Single edits to a nanobody directed against Gfh1

The target was the transcription inhibitor protein Gfh1 from Peptostreptococcaceae incertae sedis.

Target sequence, possibly one domain of the protein: MISRDINNIDPEALIISILEEHMRNRIVTGCNVLLHDYKYDEQISYHIVDSHKADILENKISEVSPLGKALIGRKCGDEIEIDAPDGKEKYKILSWSR

Starting nanobody, numbered sequentially rather than by an antibody scheme: EVQLVESGGGLVQAGGSLRLSCAASGSISGGRRKRWYRQAPGKQRELVASIGPGGRTLYVDSVKGRFTISRDNAENTLYLQMNSLKPEDTAVYYCWDQDPANPYDTYWGQGTQVTVSS

All structures and binding outcomes described here were predicted by computation, and none was measured.

The first variant, N102->D in CDR3, was a better predicted binder than the starting design. Asparagine had only grazed target S65 and P66, whereas aspartate rested against P66, in a helix. Elsewhere, binder S50 gained contact with target Y40, and binder G31 lost a backbone hydrogen bond to target N59. No salt bridge appeared, so the benefit may have come from a closer fit. This variant became the reference, the design on which further edits were made and against which they were judged.

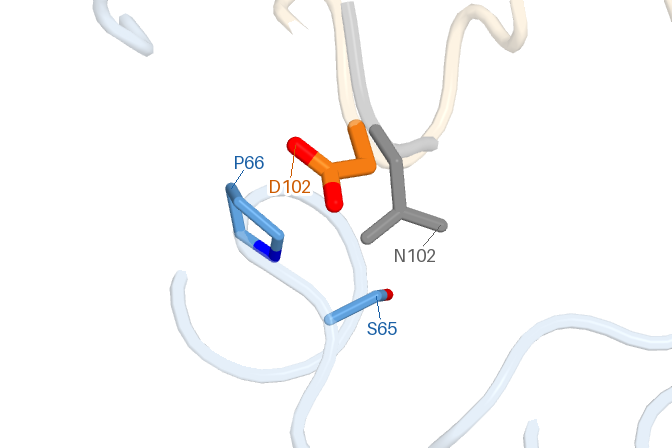
N102->D beside target S65 and P66, with the old side chain in gray, the new one in orange and target residues in blue. Throughout, dashed lines are the polar contacts of just the one model drawn; the text goes by what most predictions agree on, which may be fewer bonds.

With G54->L in CDR2, predicted binding was weaker. Glycine had made a backbone hydrogen bond to E42, on a target strand. Leucine reached target I44 but gave up that bond, and binder R56 lost both its backbone bond to E42 and its contact with target Y40. In the loop as it then stood, the added nonpolar contact apparently came at too high a price in hydrogen bonding.

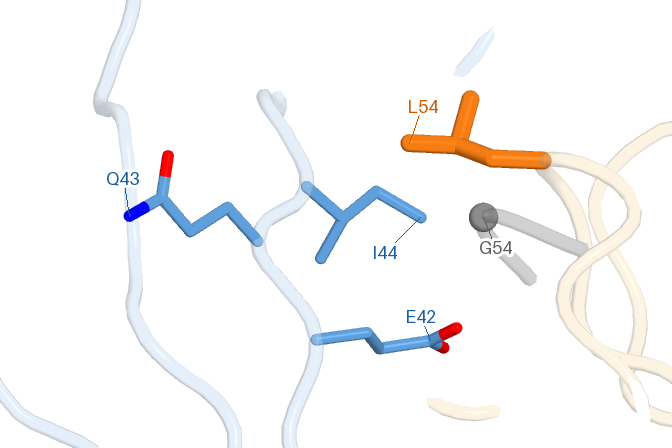
G54->L with target E42, Q43 and I44.

The CDR1 edit R33->F was expected to reduce affinity greatly. Arginine had formed salt bridges with target D37 and E89, donated a hydrogen bond to Y91 and lain against Y40. Phenylalanine kept only the Y40 contact. Although the edit removed a positive charge from near target K39, the ring offered nothing to the acidic groups, which probably explains the loss.

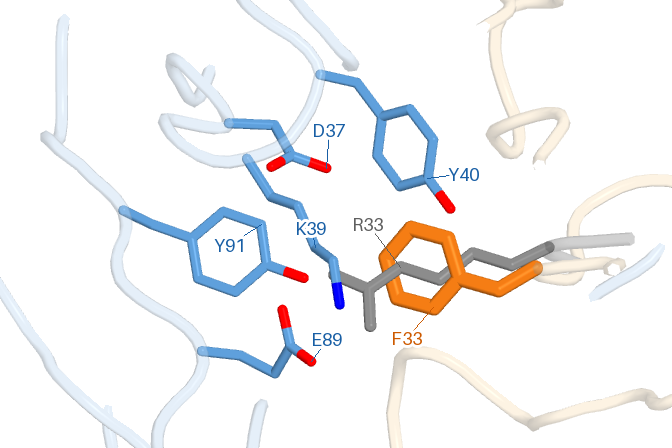
R33->F among target D37, K39, Y40, E89 and Y91.

The modelled interface deteriorated with G54->N. Like leucine, asparagine touched target I44 while losing the backbone bond to E42, and binder R56 again left target Y40. Polar and nonpolar side chains had thus fared alike, suggesting that the lost bond mattered more than side-chain chemistry.

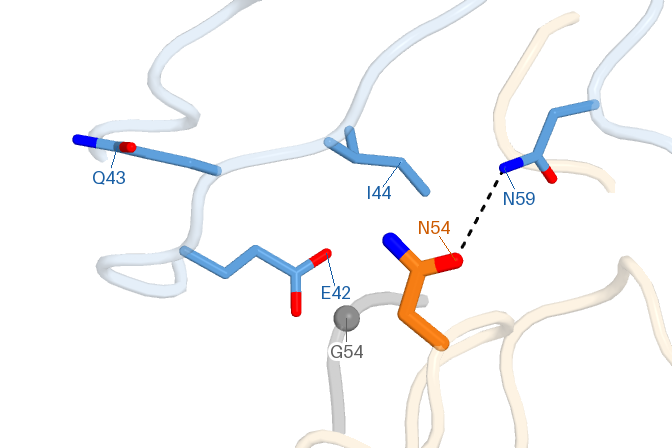
G54->N with target E42, Q43, I44 and N59.

D102->E produced a far poorer predicted binder. The complex could not be modelled with confidence, so there were no reliable new contacts to compare. Glutamate keeps the charge of aspartate and adds one methylene group, which hints that the space beside target P66 suited a short side chain.

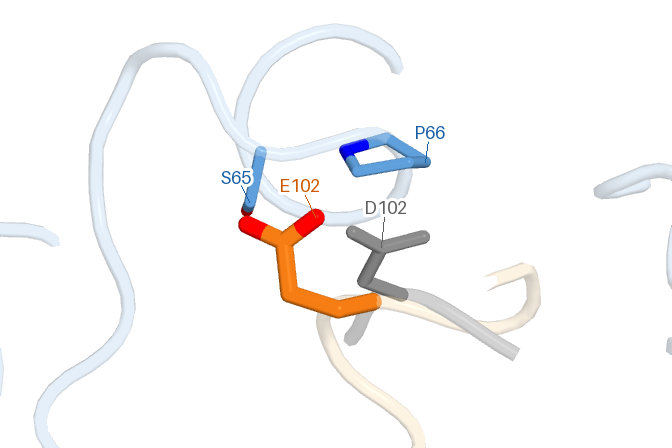
D102->E beside target S65 and P66.

G31->N in CDR1 left predicted binding essentially unchanged. Glycine had been only marginally in touch with target I56 and N59, while asparagine lay against N59 and hydrogen-bonded to it through both backbone and side chain. Binder S50, however, lost contact with target Y40. The new bonds may have done little more than replace bonds to water, and the edit was not kept.

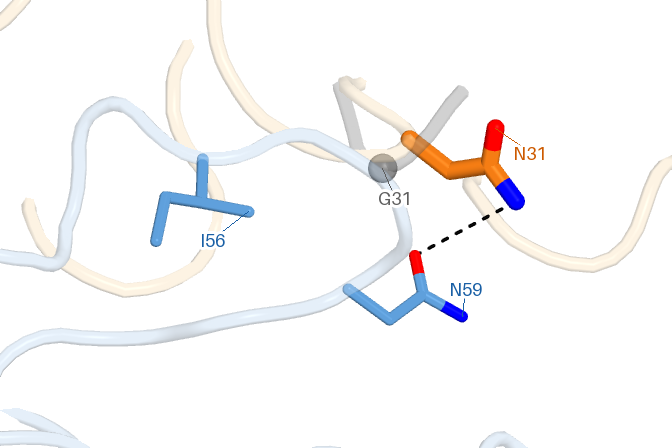
G31->N near target I56 and N59.

Predicted binding was much weaker after A101->N in CDR3. Alanine had nestled against target I61 and L67, with a hydrogen bond between its backbone and that of L67. The variant had no reliable modelled arrangement, but a larger, polar amide would plausibly fit badly in so close and nonpolar a site.

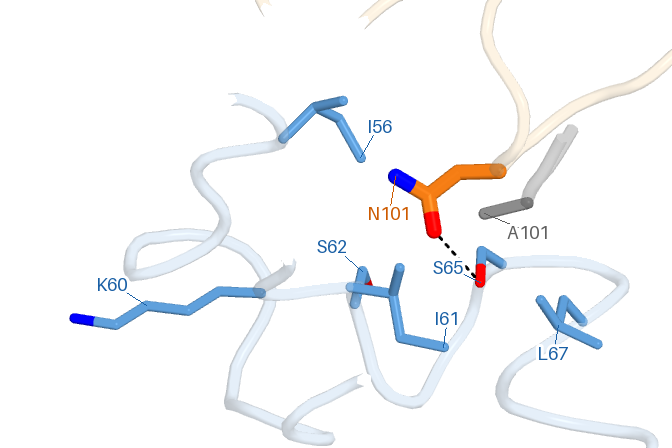
A101->N with target I56, K60, I61, S62, S65 and L67.

G54->K likewise gave a much poorer predicted binder. Glycine's backbone bond to target E42 could not be followed into the variant, whose placement on the target was uncertain. Lysine might seem a natural partner for that glutamate, but a nearby opposite charge was evidently not enough.

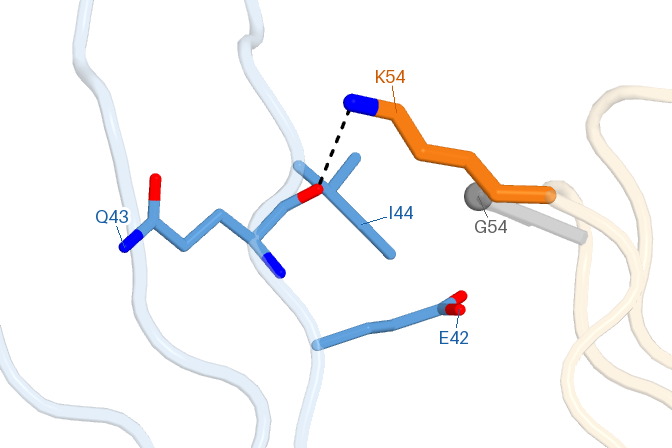
G54->K with target E42, Q43 and I44.

R33->Y was expected to reduce affinity. Tyrosine preserved the contact with target Y40, and its hydroxyl allowed hydrogen bonds to D37 and Y91, but the salt bridges to D37 and E89 were gone. Those bonds may explain why it fared less badly than phenylalanine on this reference, though they did not appear to replace arginine's charge.

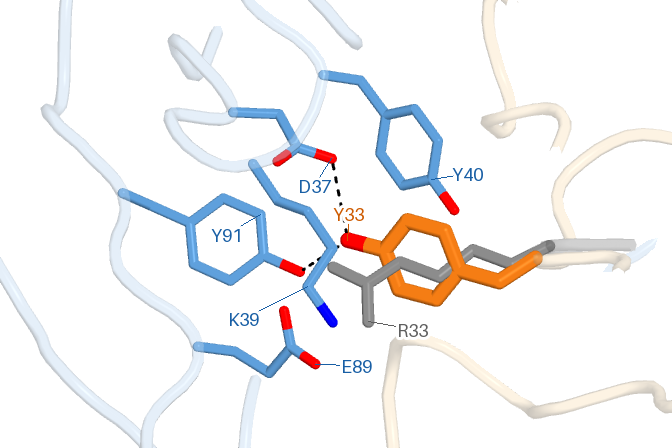
R33->Y among target D37, K39, Y40, E89 and Y91.

With R56->W in CDR2, the modelled interface deteriorated sharply. Arginine had made a salt bridge with target D41 and hydrogen bonds involving the backbone at D41 and E42. Tryptophan still lay against Y40 and E42 and bonded to E42, but no longer engaged D41. Binder R35 also lost its salt bridge to target D86, binder G54 its bond to E42, and binder S50 its contact with Y40. The bulky, neutral ring seemed to unsettle the interface beyond its own site.

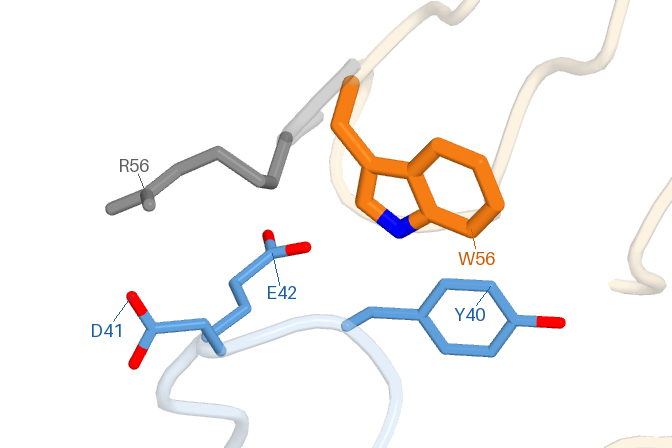
R56->W with target Y40, D41 and E42.

The CDR3 edit Q98->R weakened predicted binding. Glutamine had scarcely reached target P85 and E89, whereas arginine formed a salt bridge with E89. The nanobody shifted, however, and its R33 abandoned target D37, E89 and Y91 to pair with E42. The new arginine appeared to compete for an acid that was already well served, and added contacts from binder R56 and D99 did not compensate.

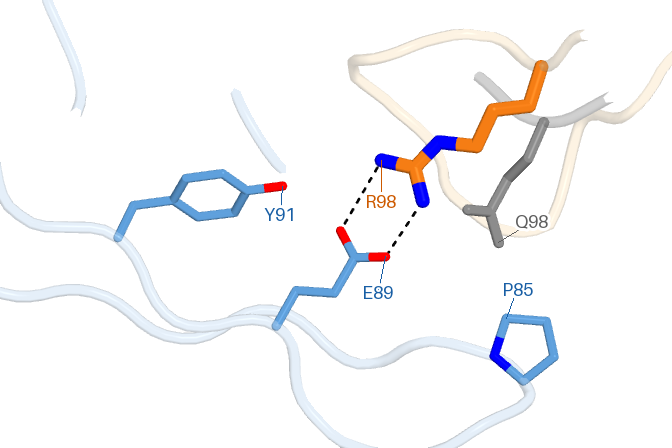
Q98->R near target P85, E89 and Y91.

P53->F in CDR2 was predicted to bind far more weakly. Proline had sat against target I44, but phenylalanine found no consistent partner, and binder S50 and R56 both lost contact with target Y40. The ring was probably too large to take proline's place.

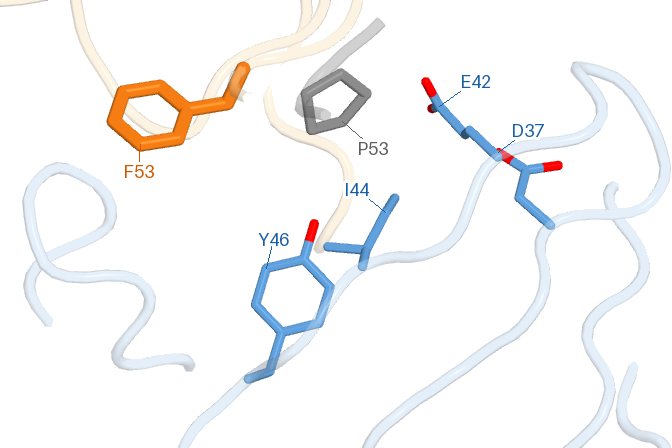
P53->F with target D37, E42, I44 and Y46.

A large reduction in affinity was also expected for P53->Y. Tyrosine retained proline's contact with target I44, yet binder S50 and R56 no longer lay against target Y40, and R56 exchanged its backbone bond to E42 for a bond to the Y40 backbone. Reaching I44 was apparently of little use if a bulky side chain displaced the rest of the loop.

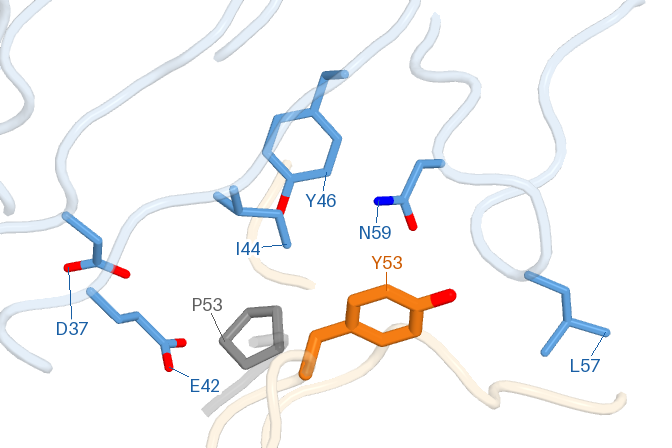
P53->Y with target D37, E42, I44, Y46, L57 and N59.

The modelled interface improved with P53->V. Valine kept the contact with target I44 and added a backbone hydrogen bond to E42, although binder R56 lost contact with target Y40. Valine is close to proline in size but has a free backbone NH and no ring constraint, which may have let the loop settle against the target strand. This variant, carrying D102 and V53, became the reference.

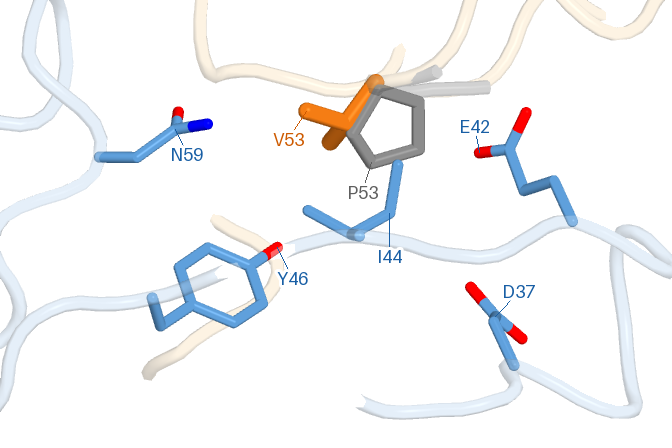
P53->V with target D37, E42, I44, Y46 and N59.

When R33->Y was repeated on the new reference, it gave a far poorer predicted binder. Arginine had still been engaging target D37, E89, Y40 and Y91, and this time the tyrosine variant yielded no dependable model of the complex. The contacts did not explain the larger penalty, but the result again pointed to a need for positive charge here.

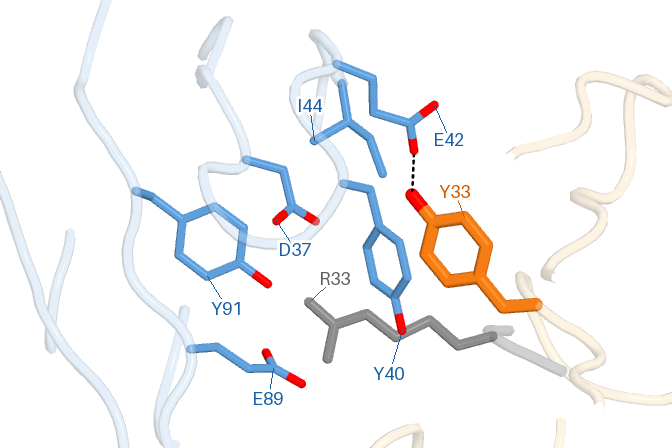
R33->Y with target D37, Y40, E42, I44, E89 and Y91.

Predicted binding was weaker with P100->M in CDR3. Proline had only skirted target Y46, L67, I82 and Y91, while methionine lay against I44, Y46, L67 and Y91. This fuller nonpolar contact does not account for the outcome. One possibility is that proline's rigidity helped hold CDR3 in shape.

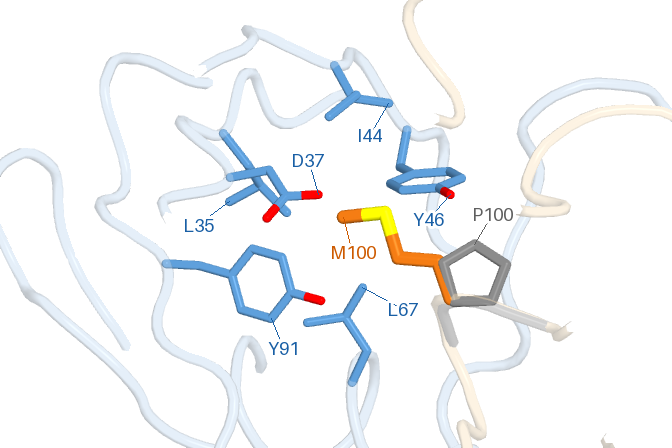
P100->M among target L35, D37, I44, Y46, L67 and Y91.

G54->L, now made alongside V53, was expected to enhance affinity. Leucine kept the backbone hydrogen bond that glycine had made to target E42 and added side-chain contacts with E42 and I44. Next to P53, the same edit had sacrificed that bond. Valine presumably allowed the loop to accommodate leucine without leaving the strand, and the edit was retained.

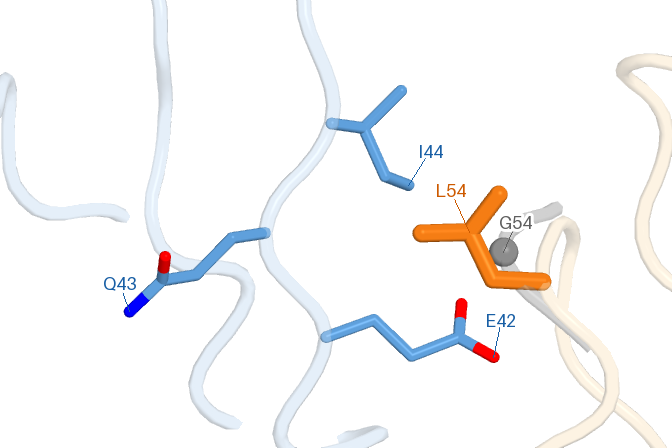
G54->L with target E42, Q43 and I44.

The best design overall combined N102->D, P53->V and G54->L. Its interface was modelled with confidence, and its predicted binding was far stronger than that of the starting nanobody.

Final sequence: EVQLVESGGGLVQAGGSLRLSCAASGSISGGRRKRWYRQAPGKQRELVASIGVLGRTLYVDSVKGRFTISRDNAENTLYLQMNSLKPEDTAVYYCWDQDPADPYDTYWGQGTQVTVSS

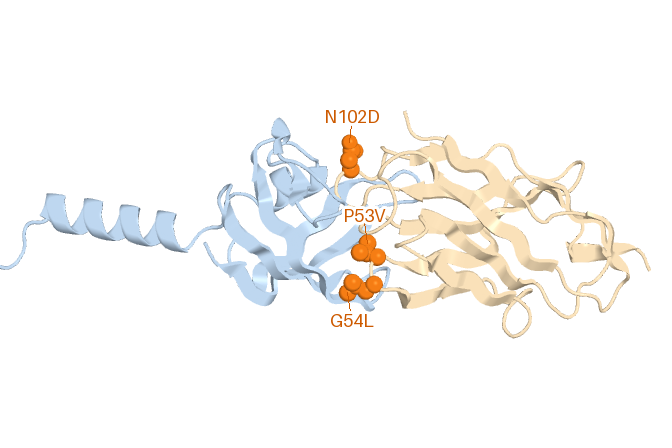
The whole final complex, with the target in pale blue, the binder in pale orange and side chains that differ from the start as orange spheres.

Taken together, the predictions favored a binder that met the target's acidic residues with arginine: R33 against target D37 and E89, and R56 against target D41. Aromatic replacements were unfavorable at both positions, as was an extra arginine at binder position 98. Binder R35 paired with target D86, though it was never varied. In CDR2, the models favored backbone hydrogen bonds from positions 53 to 56 to target E42, together with aliphatic side chains against target I44. Position 53 suited valine rather than an aromatic ring. Position 54 benefited from leucine only once valine preceded it, while asparagine and lysine, tried only beside proline, were unfavorable.

In CDR3, the predictions favored compact residues: proline at 100, alanine at 101 by target I61 and L67, and aspartate at 102 against target P66, with larger replacements best avoided. Binder P103 and Y104, both untested, covered the target surface from I82 to P85. Throughout, new contacts tended to help in the models only when the existing salt bridges and the backbone bonds to target E42 survived.